Substitutions in a nanobody against the UPF0102 protein DDZ73_16365

The nanobody covered a patch of strands and neighbouring helices on DDZ73_16365, a UPF0102 protein from Pseudomonadota. Three consecutive leucines and a nearby isoleucine gave the patch a hydrophobic centre, bordered by arginines, tyrosines and a histidine.

Target sequence: MKRRPPGSHHWSEDIAAEFLQRQGLVLLLRNYRSRTGEIDLIMIDGQTLVFIEVKQRRDSQFGRPEEAVSRAKQAKLRRTAASYLQRHDRLQSRPCRFDVVAITGSPHAPDCRWIQNAFH

Starting nanobody: EVQLVESGGGLVQPGGSLRLSCAASGFTFSDYVMSWVRQAPGKGLEWIGRIYLGDYKEYNPSLQSLVTISRDNSKNTLYLQMNSLRAEDTATYYCARAGDGGDDMAYWGQGTTVTVSS

Predicted starting complex, target first:
């Protein structure tokens, strides 16, 4: 898991957020942090609260093992999402899902693969 | 350095409307959750609401019908529109910025005072 200086973010996260906003999702937060971990993006898709892991890749081939979120990372993301929901009573009733956005290419010519419901 | 400067307060009659502004500097405004809080004389802090990065908003249920939060990222400015003001809305109003990656209230402005009186 990478750490970034305050007030900065990786270009792939910007690209992922913009891509998902064009798909109609509404951005809530970037880089949510709690004692249990971090979540790259938190967004809303209609009624669904979506927790998003952004992965940057070297090439455009999808389905490779490194696109999968490890079981340890999945557990951390679930715990961190649970911490977020405990602090936000109004969002607790929404359905939730975990998505992955895999980004390849350059900031000027990015290729985004959006994997909805990447894990439970 | 993070700076938040509220303005637009003053004396207003009951039933009136007022728009407060919060000018932000020293950070990338569009990257942060922003909040409004108020404190009536002799009272504790009362959370008014917050606005997220994509303009999703949450309000204190007791104030939801009276207030609207908005932001203009091109002007680095947060707004609070208040309508149908009552004497109990007399308070100092503060804007606040969240800490990094959060939706807490980590940095606060100096406040602007609203007095609702005949």

Residues are numbered sequentially along each chain, not by an antibody scheme. All structures and changes in binding described here were predicted, and none was measured.

At the start, the binder's CDR2 covered the hydrophobic centre. Its Tyr52 lay against target Leu28 and Leu29, its Leu53 spanned target Leu27 to Arg30, and its Gly54 formed a backbone-to-backbone hydrogen bond with target Leu27. Binder Tyr56 rested on target Leu28 and Ile44 and hydrogen-bonded to Arg94, while the backbone of binder Tyr59 bonded to target Arg90. In CDR1, Asp31 made a salt bridge with target Arg30. In CDR3, Asp100 touched target Pro6, and Asp103 lay against target His88 and hydrogen-bonded to it. All substitutions were in the binder, each design being made from the current lead, the best so far.

1. Gly54Asp/Asp103Ser ranked far worse than the starting design. It put a charge beside the backbone bond to target Leu27 and shortened the partner of target His88. The complex could not be modelled reliably, and either substitution may have been responsible.

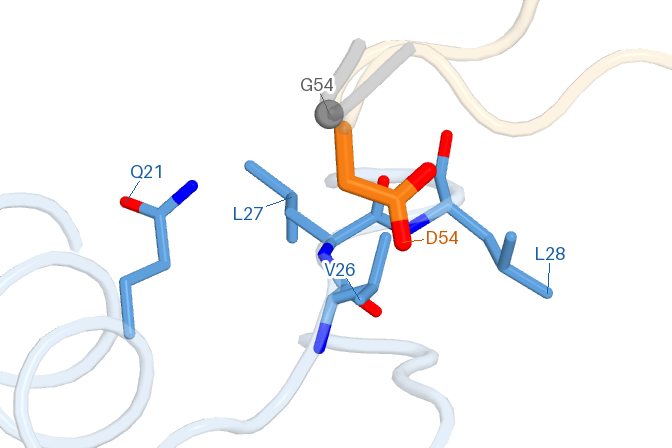
Gly54Asp laid onto the earlier pose, with the old residue in gray, the new in orange and target Gln21, Val26, Leu27 and Leu28 in blue. Dashes in these pictures mark polar contacts in a single prediction; a bond that most other predictions lack is treated as absent in the text.

2. Gly54Phe came out far behind in the prediction, with no dependable binding position. Glycine allows close backbone approach and unusual backbone angles, so a phenyl ring probably crowded or distorted the pairing with target Leu27.

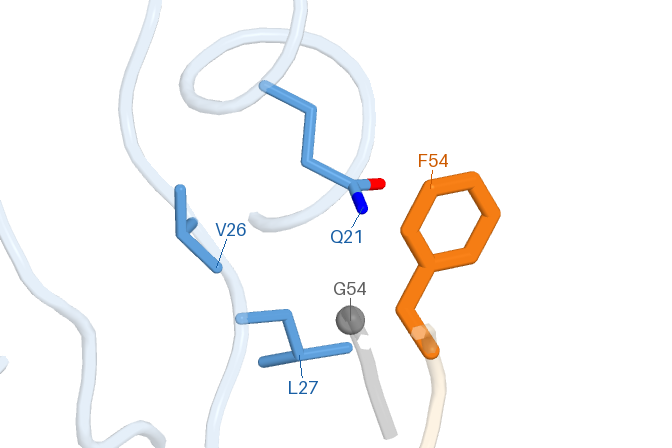
Gly54Phe beside target Gln21, Val26 and Leu27.

3. With Tyr52Leu/Gly54Gln, the design ranked far worse. Leucine replaced the ring covering target Leu28 and Leu29, and glutamine added bulk beside target Leu27. No credible complex emerged, and the loss of glycine may have been enough to explain this.

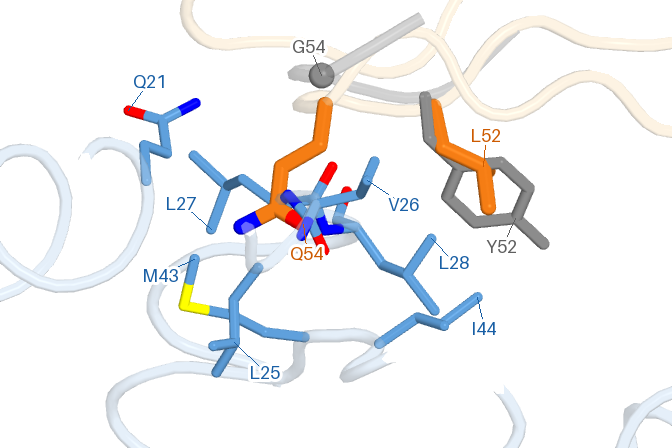
Tyr52Leu/Gly54Gln on the earlier pose, near target Gln21, Leu27, Leu28 and Ile44.

4. Gly54Trp/Tyr56Met/Glu58Ile/Gly101Phe fell far behind the current lead. Two interface glycines became bulky aromatics, and position 56 lost the tyrosine that had covered target Leu28 and Ile44 and bonded to Arg94. The new contacts were uncertain, and the four effects could not be separated.

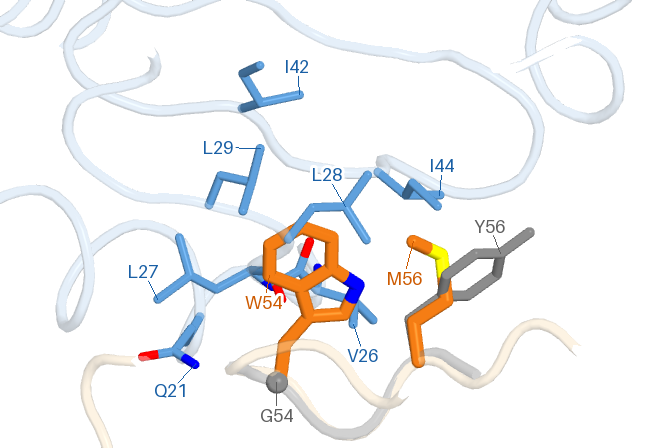
Tyr56Met and Gly54Trp on the earlier pose, near target Val26, Leu27, Leu28 and Ile44.

5. Asp31Leu ranked better and became the current lead. This CDR1 position gave up its salt bridge with target Arg30 and settled against target His9. An exposed salt bridge often yields little, because both charges must shed water to form it, so a nonpolar contact may have been worth more here.

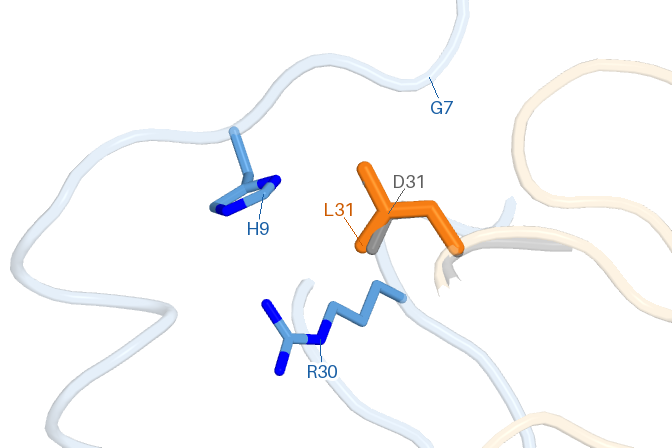
Asp31Leu with target Gly7, His9 and Arg30.

6. The prediction put Tyr52Val/Tyr59Trp/Gly101Trp/Asp103His far behind. Valine offered less cover for the target leucines, tryptophan replaced a glycine that had skimmed target Leu29 to Arg33, and target His88 lost its acidic partner. Without a trustworthy structure, no single cause could be identified.

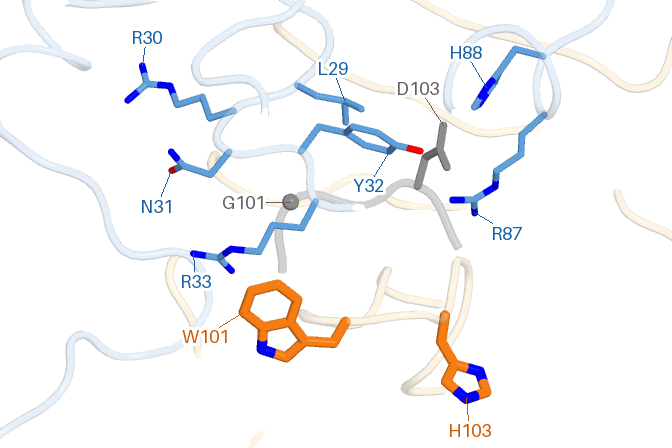
Gly101Trp and Asp103His on the earlier pose, near target Leu29 to Arg33, Arg87 and His88.

7. Leu53Gln ranked far worse, leaving the binder's placement uncertain. Leucine had lain across target Leu27 to Arg30, with its backbone bonded to that of target Leu28. Glutamine is similar in size but polar, which suggested that this site needed a hydrophobic side chain.

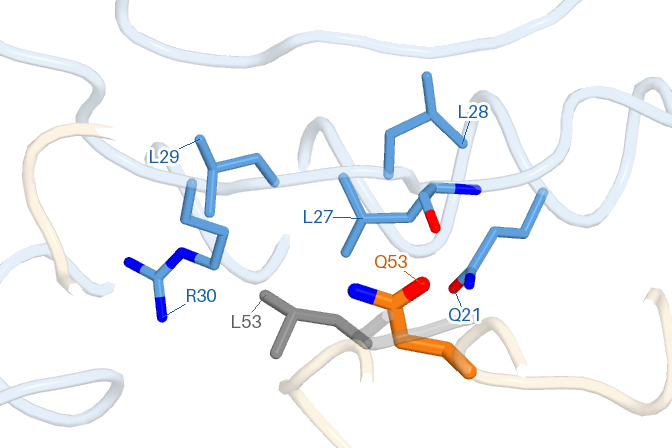
Leu53Gln with target Gln21 and Leu27 to Arg30.

8. Tyr56Arg/Gly101Pro came out far behind and gave no reliable complex. Arginine replaced the ring on target Leu28 and Ile44 with a positive charge near target Arg94, while proline restricted the CDR3 backbone. Either could have disturbed the fit.

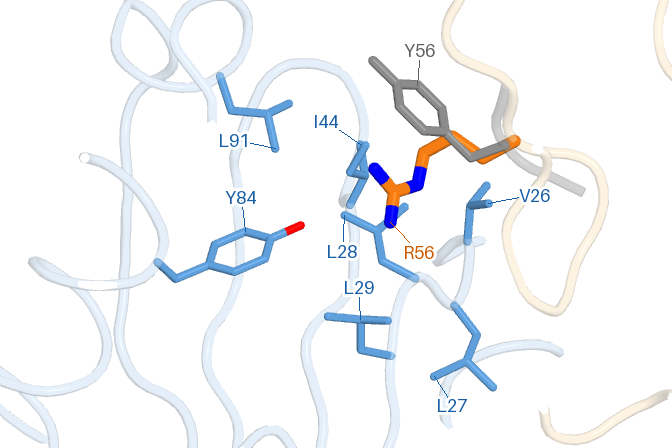
Tyr56Arg on the earlier pose, near target Leu28, Ile44, Tyr84 and Leu91.

9. Glu58Gln ranked far worse. This CDR2 glutamate had only grazed target His88, Arg90 and Leu91, yet the variant could not be placed with confidence. Attraction to the arginine-rich surface may have mattered, but the contacts did not explain so large a drop.

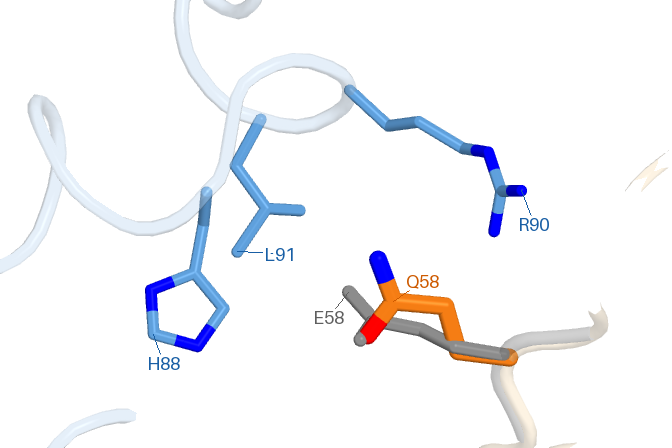
Glu58Gln on the earlier pose, near target His88, Arg90 and Leu91.

10. Tyr32Gly/Leu53Ser/Gly54Phe/Asp100Phe finished far behind, with its contacts unresolved. Binder Tyr32 had made no lasting contact, and Asp100 had touched target Pro6. The likelier causes lay in CDR2, where Gly54Phe and a polar residue at 53 had each already been costly alone.

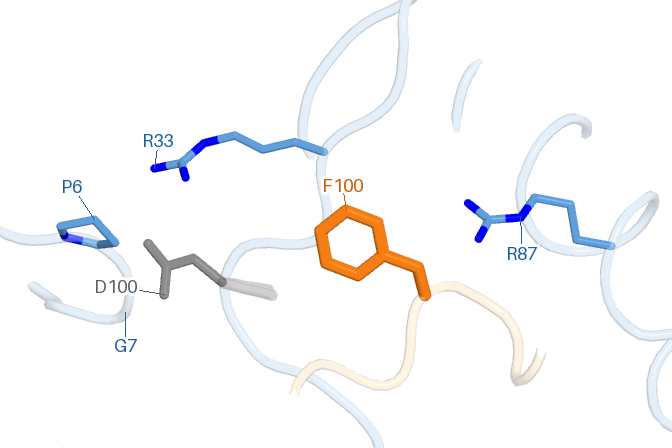
Asp100Phe on the earlier pose, near target Pro6, Gly7, Arg33 and Arg87.

11. For Leu53Val/Tyr56Leu, the ranking was far worse. Both positions stayed hydrophobic but became smaller, and leucine could not supply the hydroxyl that tyrosine had offered target Arg94. No dependable structure resulted, hinting that reach and shape also mattered around target Leu28.

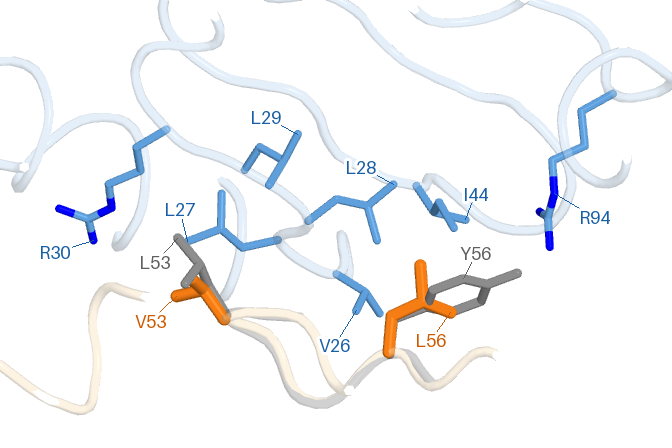
Leu53Val/Tyr56Leu on the earlier pose, near target Leu27 to Arg30, Ile44 and Arg94.

12. Asp55Gly/Gly102Met came out ahead, and both substitutions joined Leu31 in the current lead. Gly102 in CDR3 had only brushed target Leu29, whereas methionine lay against target Tyr32, whose ring suits a flexible, sulfur-bearing chain. Position 55 made no steady contact before or after, but glycine might have eased the CDR2 turn, so the gain could not be assigned to either alone.

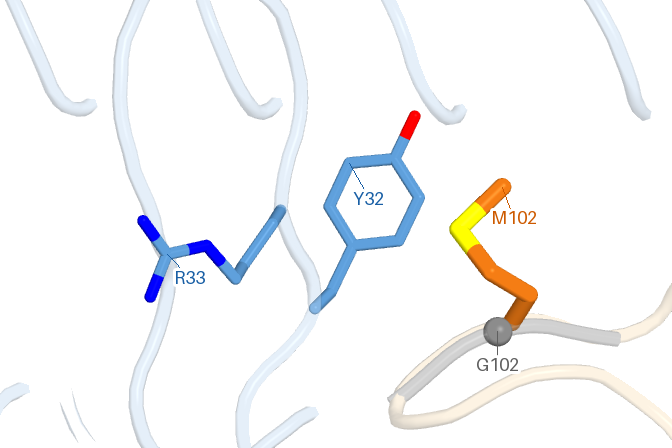
Gly102Met beside target Tyr32 and Arg33.

13. Leu31Asp/Gly55Asp/Met102Asn/Asp103Pro ranked worse. Asn102 still met target Tyr32, and Pro103 still lay against target Leu29 and His88, but the hydrogen bond to His88 disappeared. The restored aspartates made little or no contact. A new salt bridge from binder Asp104 to target Arg87 evidently did not offset the combined changes.

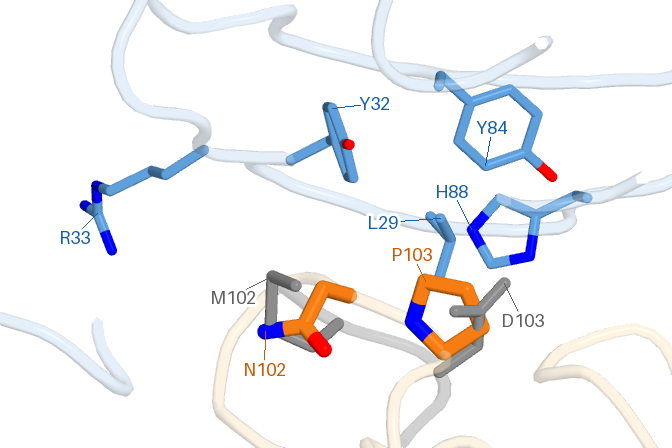
Asp103Pro and Met102Asn with target Leu29, Tyr32, Tyr84 and His88.

14. Tyr52Val/Gly54Met/Gly55Gln/Asp103Tyr trailed far behind in the prediction. It removed the ring over target Leu28 and Leu29, the glycine paired with target Leu27 and the carboxylate bonded to target His88. As with every earlier replacement of Gly54, no convincing complex was obtained.

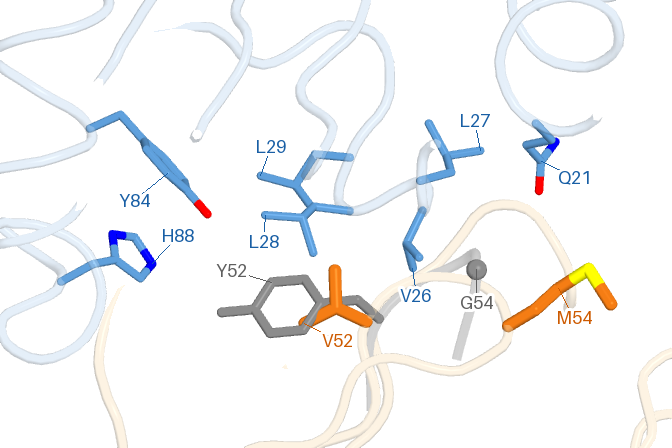
Tyr52Val and Gly54Met on the earlier pose, near target Gln21 and Val26 to Leu29.

15. Leu31Asp/Tyr52Trp ranked far worse. Asp31 regained its salt bridge with target Arg30, and Trp52 still covered target Leu28 and Leu29, but binder Tyr59 lost its backbone bond to target Arg90. The larger ring may have shifted CDR2, adding to the likely cost of restoring aspartate.

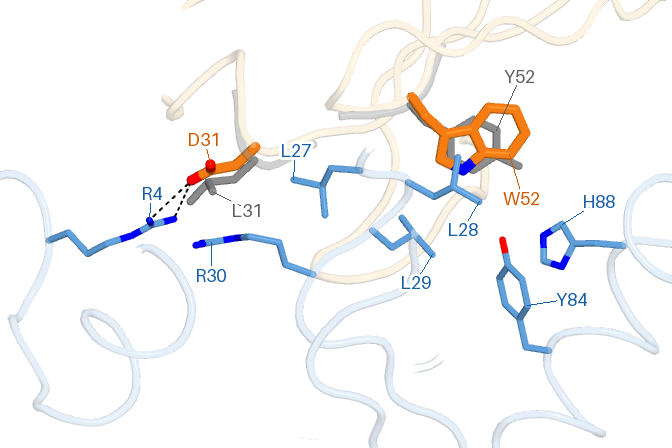
Tyr52Trp and Leu31Asp with target Leu28, Leu29, Arg30 and His88.

16. Leu31Asp/Met102Gly came out behind the current lead. Position 102 lost its contact with target Tyr32 and merely brushed Leu29, while Asp31 grazed target Pro6 and Gly7. Only Gly55 distinguished this design from the start, so that substitution alone did not account for the lead's advantage.

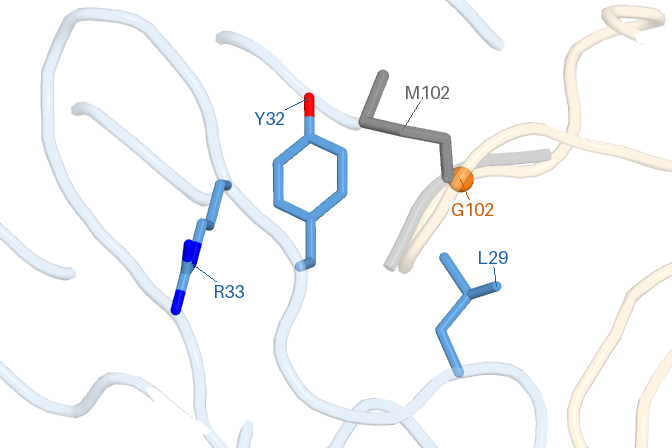
Met102Gly with target Leu29, Tyr32 and Arg33.

17. The design carrying Arg50Ser/Gly54Met/Tyr56Gly/Asp103Thr ranked far worse. Binder Arg50 had only lightly touched target His88, but the other positions had supplied the backbone pairing with target Leu27, cover for Leu28 and Ile44, and the bond to His88. With all altered together, the binding arrangement was too uncertain to interpret.

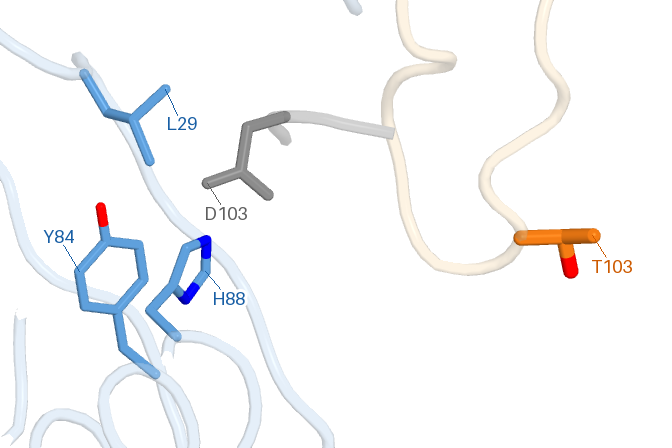
Asp103Thr on the earlier pose, near target Leu29, Tyr84 and His88.

18. Leu31Trp/Met102Asn/Asp103Glu/Met105Pro came out ahead and became the current lead. Leu31 had by now only grazed target Gly7, whereas tryptophan lay against target Arg30, possibly in a cation–π interaction. Glu103, one methylene longer than aspartate, hydrogen-bonded to target Tyr84 as well as His88, and binder Asp104 gained a salt bridge with target Arg87. Pro105 made no steady contact but may have stiffened CDR3. The set advanced even though position 102 left target Tyr32 and binder Tyr52 no longer pressed against target Leu29. No one substitution could be given the credit.

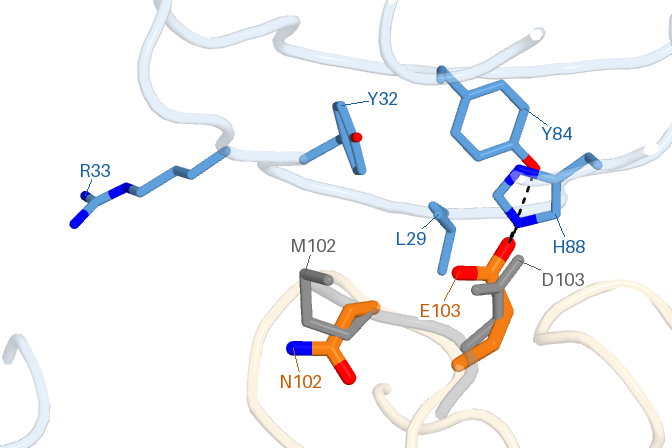
Asp103Glu and Met102Asn with target Leu29, Tyr32, Tyr84 and His88.

Design 18 was the best overall and ranked far better than the start, from which it differed by Asp31Trp/Asp55Gly/Gly102Asn/Asp103Glu/Met105Pro. Its interface was predicted with confidence, although binder Arg97 sat close to the like charge of target Arg3.

Final nanobody: EVQLVESGGGLVQPGGSLRLSCAASGFTFSWYVMSWVRQAPGKGLEWIGRIYLGGYKEYNPSLQSLVTISRDNSKNTLYLQMNSLRAEDTATYYCARAGDGNEDPAYWGQGTTVTVSS

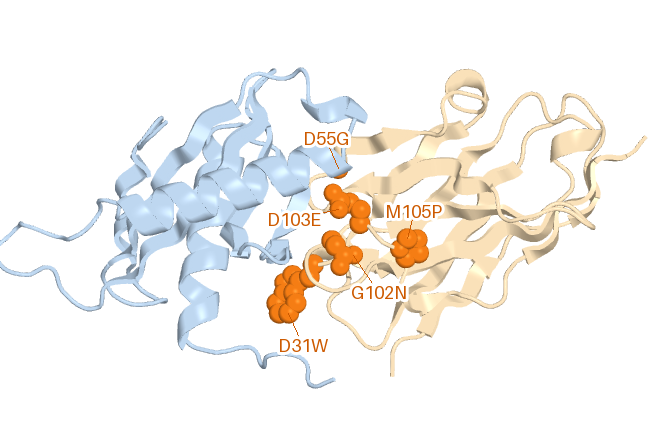
The final complex, with the target in pale blue, the binder in pale orange and side chains that differ from the start as orange spheres.

Against this target, the predictions favoured a CDR2 closely fitted to the leucine-rich strand: Gly54 for backbone pairing with target Leu27, hydrophobic Leu53 across the strand, and tyrosines at 52 and 56 over target Leu28. The evidence was firmest at 53 and 54, since the tyrosines were changed only in combination. Acidic Glu58 was also preferred to its amide, despite its slight contacts.

Around that core, the predictions favoured a large nonpolar or aromatic residue at binder position 31 and acidic CDR3 residues facing target Tyr84, Arg87 and His88. Every lead kept a carboxylate at 103, whereas the salt bridge from binder Asp104 appeared in both a better and a worse design, and the methionine contact with target Tyr32 proved dispensable. The changes to avoid, by these predictions, were adding a side chain at 54, making 53 polar, neutralising 58, restoring aspartate at 31 and, less certainly, replacing Tyr52 or Tyr56.